Engineer: A tryptophan sits in a loop beside one of the strands at this site on bacterial 5-hydroxyisourate hydrolase.

The target sequence is MSKISTHALDLTRGRPAAGLGVRLLHQGKLLTEITTNADGRSEAPLALDPATGDYQIEFSVGPYYRQLGIDSPFLETVPIAFRVTAGESYHIPLSFTPWAYSTYRGS

Our 79-residue starting minibinder is DEDEREEIRRVMIQMLRQLIRAARELGDREFAREFLRVLRMLRRVRNEEEFERGRREFVRVLERFSEEHNVAFQFSINQ

The two are predicted to dock like this:
């Protein structure tokens, strides 16, 4: 089974981003909305056997930092747009501060 | 845990390489040197204390750079 998954790392605190809002859209339509767990992941994949097409993951970085009492005056929502081919799996990680983010897999 | 620290360290190193380039393109040699110093700190990390010191410096220098130039940074790489 193929899937779409994510892993969020809070560089400001040096740990996984627990409690980060994540939305997955398929061709502009909301497909999945979750809050990351203690490991900075979704409990289930964001999508199973995703259809071919255009997707976007939206990470609510601003609200995340504000609920922790940390200023986030610039980044609010971080969008990552990508194309899916059915039958293939996609892992879209996010590492972030209030001013920068990366979708690089460090492993 | 150790695996998570190593992943965070590698991500910060990758971001720093691009931040050094960005600082140079903006003509800001002072910040290019500061980012390079932090890059070297993170490359030499041997334990948790050294990791946390490097991470705090990364966050501090990045915040100052972003405020100075009124910019934010997006990084991605092809695998």
């Amino acid at each position: 089974m193929s899937k779409i998954s994510t892993h969020a790392l809070d560089l400001t605190r040096g740990r996984p981003a627990a409690g980060l809002g994540v939305r997955l859209l398929h061709q502009g339509k909301l497909l999945t909305e979750i809050t990351t767990n203690a490991d900075g992941r979704s409990e289930a994949p964001l999508a199973l056997d995703p259809a071919t097409g255009d997707y976007q993951i939206e990470f609510s970085v601003g609200p995340y930092y504000r609920q922790l009492g940390i200023d986030s005056p610039f980044l609010e929502t971080v969008p990552i747009a990508f194309r899916v081919t059915a039958g293939e799996s996609y892992h879209i990680p996010l590492s972030f501060t209030p001013w920068a983010y990366s979708t690089y897999r460090g492993s | 845990d150790e695996d998570e620290r190593e992943e965070i360290r590698r991500v910060m190193i990758q971001m720093l390489r691009q931040l050094i380039r960005a600082a140079r393109e903006l003509g800001d040699r002072e910040f290019a040197r500061e980012f390079l110093r932090v890059l070297r700190m993170l490359r030499r990390v041997r334990n948790e204390e050294e990791f946390e010191r490097g991470r705090r410096e990364f966050v501090r220098v990045l915040e100052r750079f972003s405020e100075e130039h009124n910019v934010a940074f997006q990084f991605s790489i092809n695998q």

How do they meet?

Analyst: All structures and binding effects here are computed, with no experimental measurement behind them. The binder's third helix rests against that tryptophan, Trp99, while its first helix covers the target's Leu9 and Leu11. A binder strand pairs with the target's backbone from Trp99 to Thr103.

Engineer: Take that design as the baseline, to be replaced whenever a mutant beats it. What does the binder swap Arg43Lys do?

Analyst: Predicted binding is about the same. Neither side chain makes steady contact with the target from this spot in the second helix, and the positive charge is conserved.

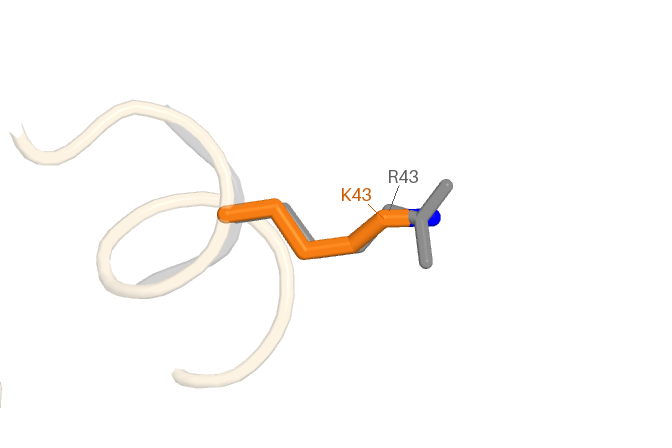
Arg43Lys, with the old side chain gray and the new one orange; target residues, blue in these close-ups, are too distant to appear. These views use one predicted model apiece and draw its polar contacts as dashes; the description keeps to bonds found in a majority of the models.

Engineer: And Ser66Ala, in the third helix?

Analyst: It ties with the baseline in silico. Alanine lies against the target's Trp99 as serine does, which suggests the hydroxyl is dispensable.

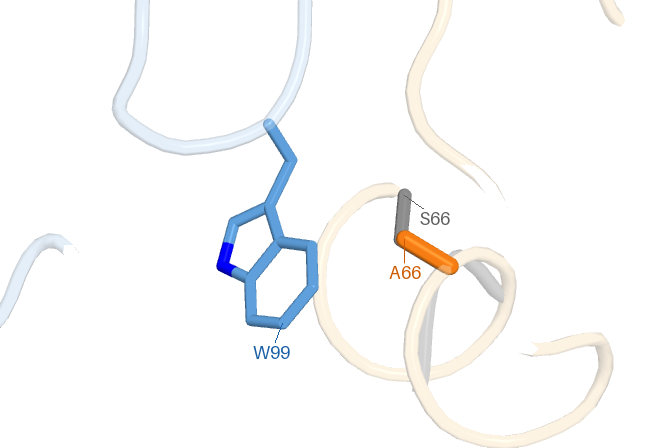
Ser66Ala beside the target's Trp99.

Engineer: What about Arg10Lys, in the first helix?

Analyst: There is little change in predicted binding. Arginine touches the target's Gly106 and hydrogen-bonds to its backbone, whereas lysine finds no lasting partner. That bond apparently contributes little.

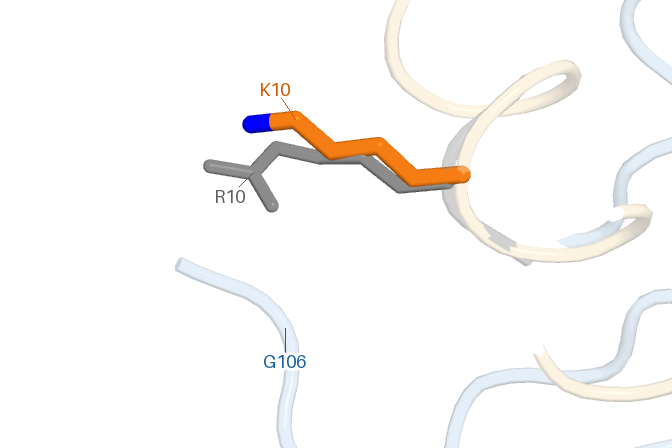
Arg10Lys with the target's Gly106.

Engineer: How does Met15Thr fare, in the same helix?

Analyst: Predicted binding is far weaker. Methionine reaches across the target's Leu11, Ala100 and Ser102, but threonine only grazes Leu11 and Ser102. The binder's Ile8 also loses Leu11, though its Val11 picks that residue up. A short, polar side chain probably leaves this largely nonpolar patch underfilled.

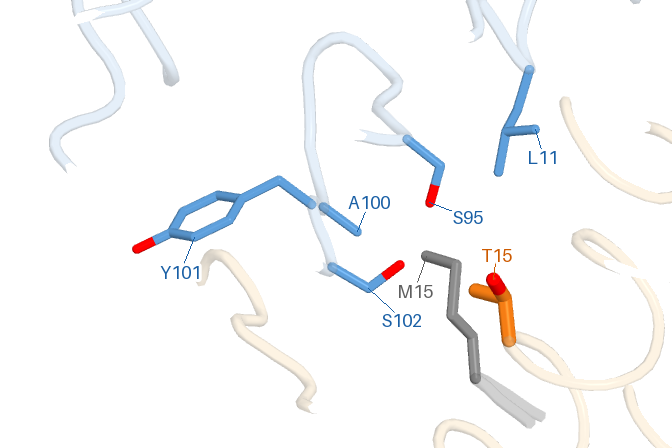
Met15Thr among the target's Leu11, Ser95, Ala100, Tyr101 and Ser102.

Engineer: And Leu62Met, in the third helix?

Analyst: That mutant underperforms badly in silico. Leucine fits against the target's Thr97 and Ala100, and methionine keeps only Ala100. Both are hydrophobic, so leucine's branched shape is likely what matters.

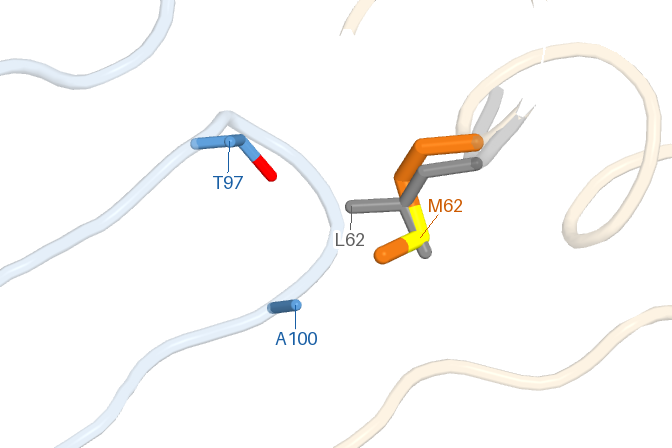
Leu62Met with the target's Thr97 and Ala100.

Engineer: What happens with Glu7Met, in the first helix?

Analyst: Predicted binding is weaker. Both side chains lean on the target's Leu9, so their contacts don't explain the drop. Offering that leucine a greasier neighbor brings no evident reward.

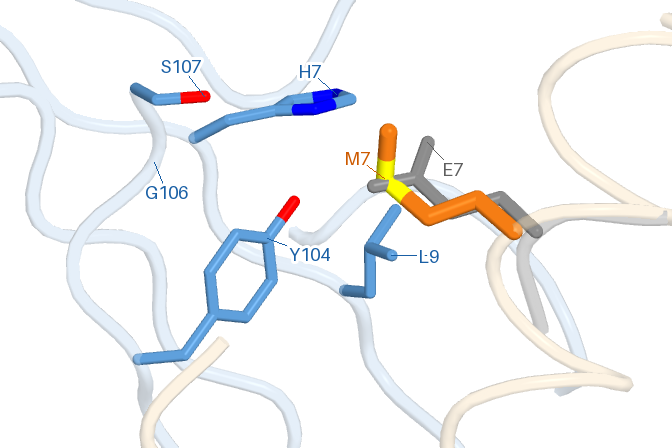
Glu7Met near the target's His7, Leu9, Tyr104, Gly106 and Ser107.

Engineer: How about Gln74Gly, in the binder's strand?

Analyst: It outperforms the baseline in silico and replaces it. Glutamine lies against the target's Tyr101 and hydrogen-bonds to it, while glycine hardly reaches it. Elsewhere, the binder's Met15 gains Tyr101, its Glu7 bonds to Tyr104, and its Ile77 pairs with the backbone of Thr103. The interface may settle differently, but that Ile77 bond also appears in mutants with weaker predicted binding, so it cannot be the whole explanation.

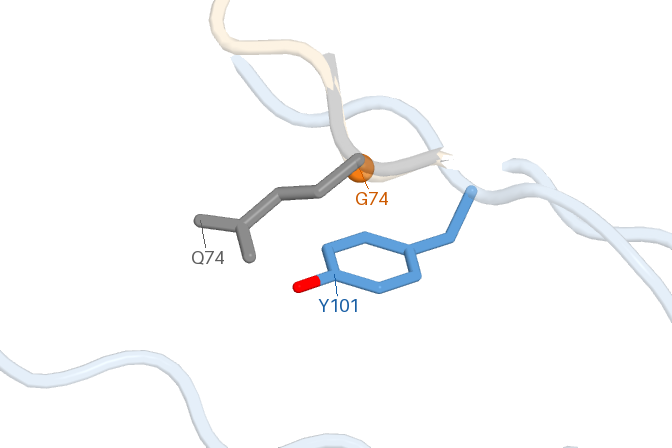
Gln74Gly beside the target's Tyr101.

Engineer: With Gly74 carried forward, what does Phe75Met do?

Analyst: Predicted binding holds steady. Methionine preserves the backbone hydrogen bonds to the target's Tyr101 and Thr103, along with the contact at Ser102. An aromatic ring seems unnecessary here.

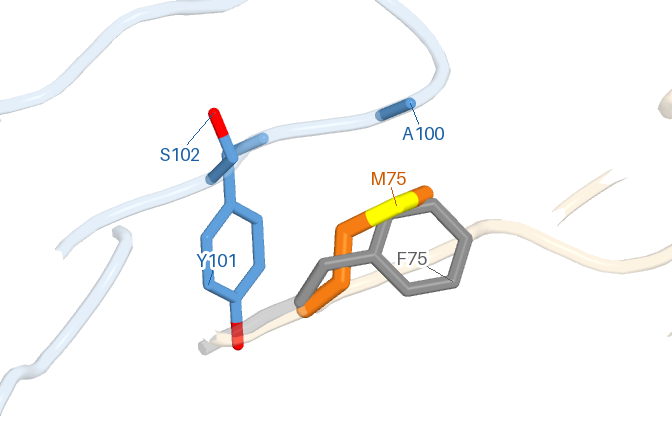
Phe75Met with the target's Ala100, Tyr101 and Ser102.

Engineer: And Gly74Lys?

Analyst: The two are about level in silico, so glycine stays. Lysine restores side-chain packing on the target's Tyr101, and the binder's Gln14 bonds to Ser102, but the contacts gained with glycine disappear. Since a long side chain does as well, simply removing bulk is unlikely to explain glycine's advantage over glutamine.

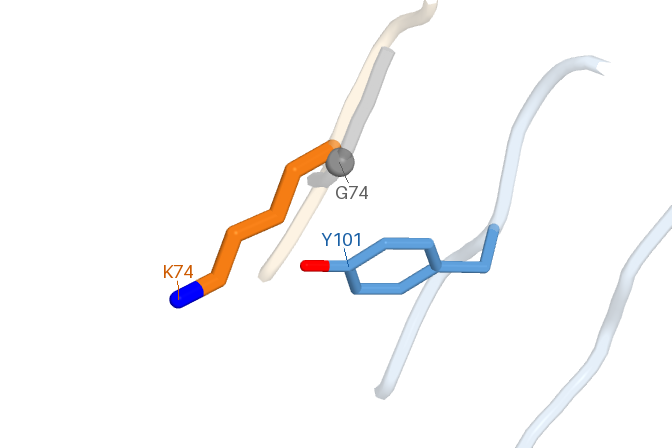
Gly74Lys beside the target's Tyr101.

Engineer: What comes of Met15Ile + Val59Met + Phe75Tyr?

Analyst: Predicted binding falls sharply. Ile15 retains the target's Ser102 but loses Leu11, Ala100 and Tyr101. Met59, in the third helix, extends from the target's Thr12 to Thr97 and Trp99. Tyr75 keeps the strand pairing but leaves Ser102. The loss of reach at position 15 echoes the threonine mutant, although no single swap can be blamed.

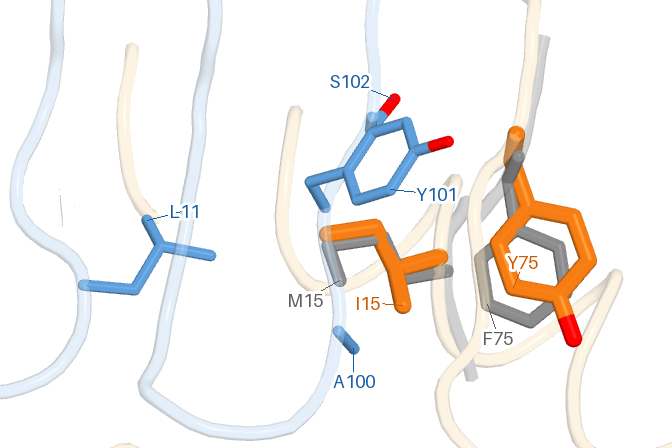
Met15Ile and Phe75Tyr with the target's Leu11, Ala100, Tyr101 and Ser102.

Engineer: What about Ile77Ala, further along the strand?

Analyst: It matches the baseline in silico. The hydrogen bond to the target's Thr103 runs between backbones, so alanine can supply it too.

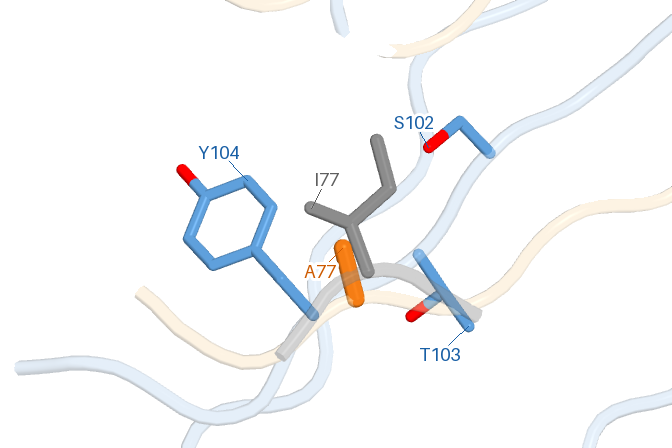
Ile77Ala near the target's Ser102, Thr103 and Tyr104.

Engineer: And Phe75Val?

Analyst: This one underperforms in silico. Valine keeps the backbone bonds and still touches the target's Ser102, but the binder's Glu67 and Ala72 lose Trp99. Given that methionine is tolerated, the position may need a larger side chain to support the surrounding packing.

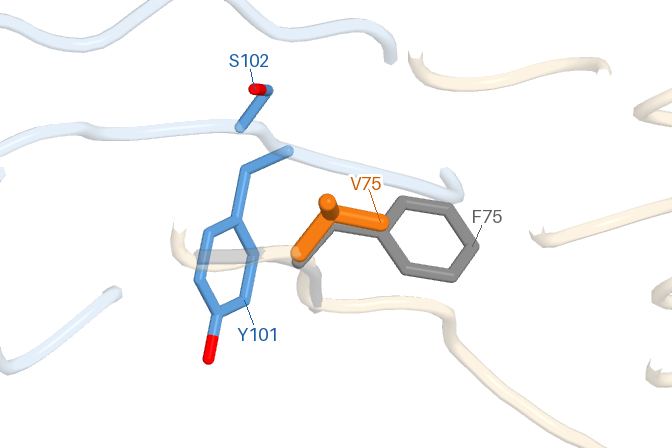
Phe75Val with the target's Tyr101 and Ser102.

Engineer: How does Arg56Lys + Glu63Lys + Ser76Thr compare?

Analyst: Predicted binding is stronger, and all three swaps enter the baseline. Position 56, in the third helix, has no steady target contact either way. Lys63 rests on the target's Trp99 as glutamate does, and a positive charge can suit an aromatic face. Thr76 turns a glancing touch on the target's Thr103 into real packing, and threonine generally favors strands. The binder's Val59 also gains Trp99 as Glu67 loses it. The credit belongs to the combination.

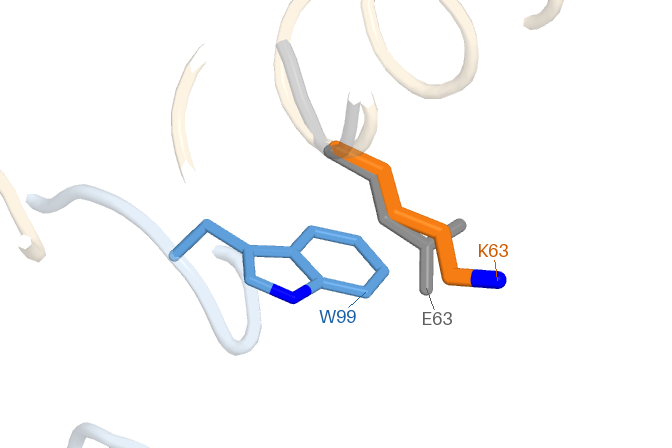
Glu63Lys beside the target's Trp99.

Engineer: What does Arg55Tyr do in the third helix?

Analyst: It gives weaker predicted binding. Arginine hydrogen-bonds to the backbone of the target's Leu11 and Thr12. Tyrosine still lies along that loop, but bonds to the backbone of Arg13 instead, and the binder's Ile8 loses Leu11. Arginine's forked tip is probably better at engaging neighboring carbonyls.

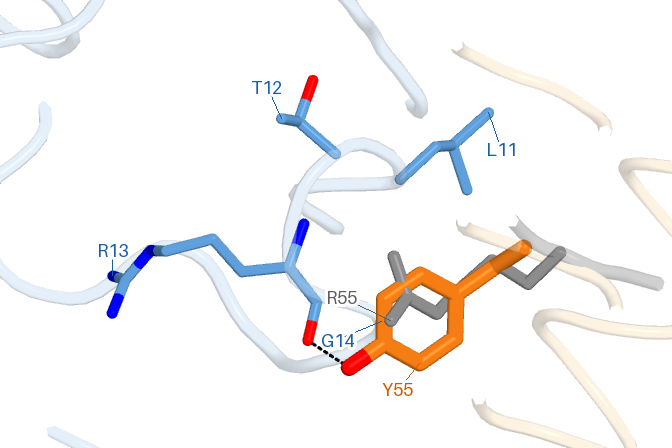
Arg55Tyr along the target's Leu11, Thr12, Arg13 and Gly14.

Engineer: And Val71Gln, in the loop before the binder's strand?

Analyst: The mutant outperforms in silico and becomes the baseline. Both side chains merely brush the target's Phe74. The binder's Phe58 gains the target's Leu11 while its Phe73 loses Ala100, so the contacts offer no clear reason.

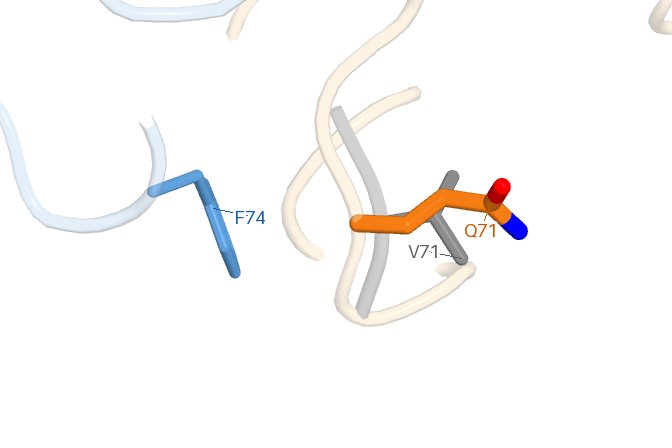
Val71Gln near the target's Phe74.

Engineer: What about Glu4Arg + Ala72Thr + Phe75Met?

Analyst: Together they underperform in silico. Arg4, in the first helix, gains a hydrogen bond to the target's His7, but trades a like-charge neighbor, Asp39, for another, Arg41. Thr72 keeps alanine's contacts with the target's Phe74, Leu75 and Trp99, and Met75 stays paired and touches Ser102. The binder's Phe58 and Thr76 lose their packing on Leu11 and Thr103. Phe75Met alone is neutral on an earlier baseline, which casts suspicion on the other swaps without separating them.

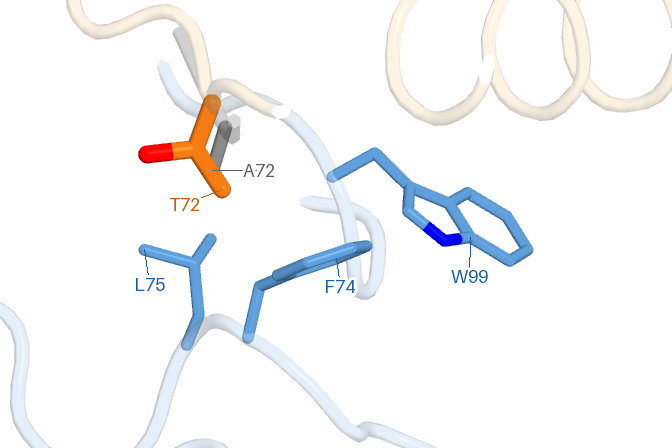
Ala72Thr with the target's Phe74, Leu75 and Trp99.

Engineer: And Ala72Leu by itself?

Analyst: Predicted binding weakens. Leucine, in the binder's loop, still meets the target's Phe74 and Leu75 but loses Trp99. Although these neighbors are hydrophobic, the space between them may suit only a small residue.

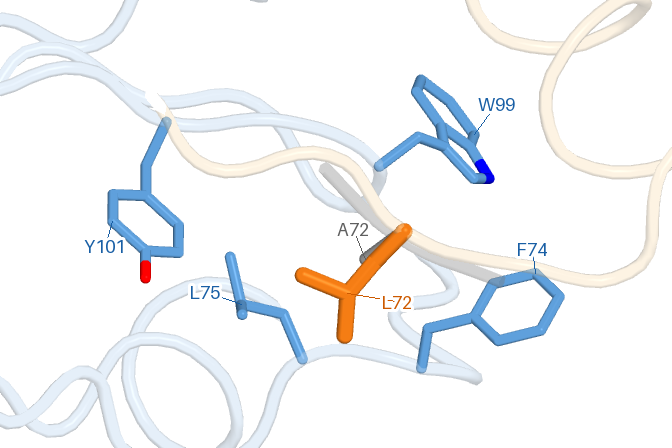
Ala72Leu among the target's Phe74, Leu75, Trp99 and Tyr101.

Engineer: How does Glu7Lys fare?

Analyst: Predicted binding is essentially unchanged, so glutamate stays. Lysine keeps the contact with the target's Leu9, despite bringing a positive charge near Arg41. Either charge seems acceptable here, whereas methionine fares worse on the starting design.

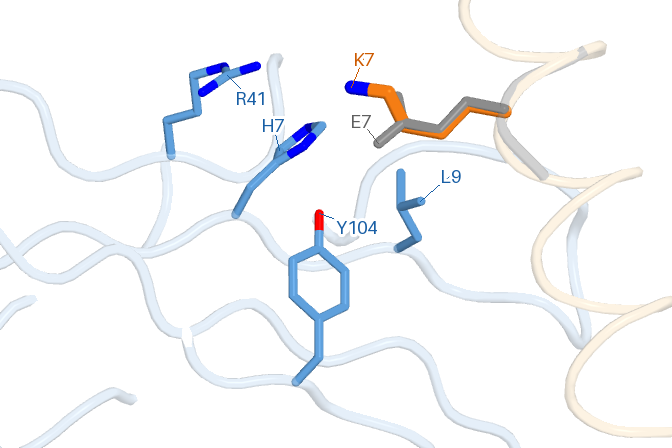
Glu7Lys near the target's His7, Leu9, Arg41 and Tyr104.

Engineer: Which design comes out best overall?

Analyst: The one carrying Arg56Lys + Glu63Lys + Val71Gln + Gln74Gly + Ser76Thr. It far outperforms the start in silico, and its interface is predicted with confidence.

Its sequence is DEDEREEIRRVMIQMLRQLIRAARELGDREFAREFLRVLRMLRRVRNEEEFERGRKEFVRVLKRFSEEHNQAFGFTINQ

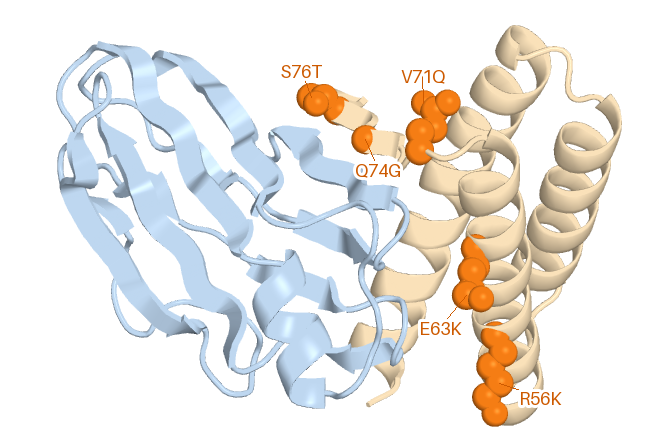
The final complex, with the target pale blue, the binder pale orange and the side chains that differ from the start as orange spheres.

Engineer: So what does this target want from a binder?

Analyst: The predictions favor a strand that pairs with the target's Trp99, Tyr101 and Thr103 through binder positions 73, 75 and 77, with phenylalanine or methionine at 75. From the helices, they favor a long, flexible Met15 spanning the target's Leu11 and Ala100, a branched Leu62 against Thr97 and Ala100, and Arg55 bonding to the loop backbone at Thr12. A small Ala72 suits the corner by Trp99.

Glycine or lysine at binder position 74 and glutamine at 71 are also favored, for less clear reasons, while Lys56, Lys63 and Thr76 are supported only as a set. Positions 10, 43, 66 and 77 accept the modest swaps tried. The predictions argue against shortening the side chains at 15 or 75, adding bulk at 72, putting methionine at 7 or 62, and using tyrosine at 55.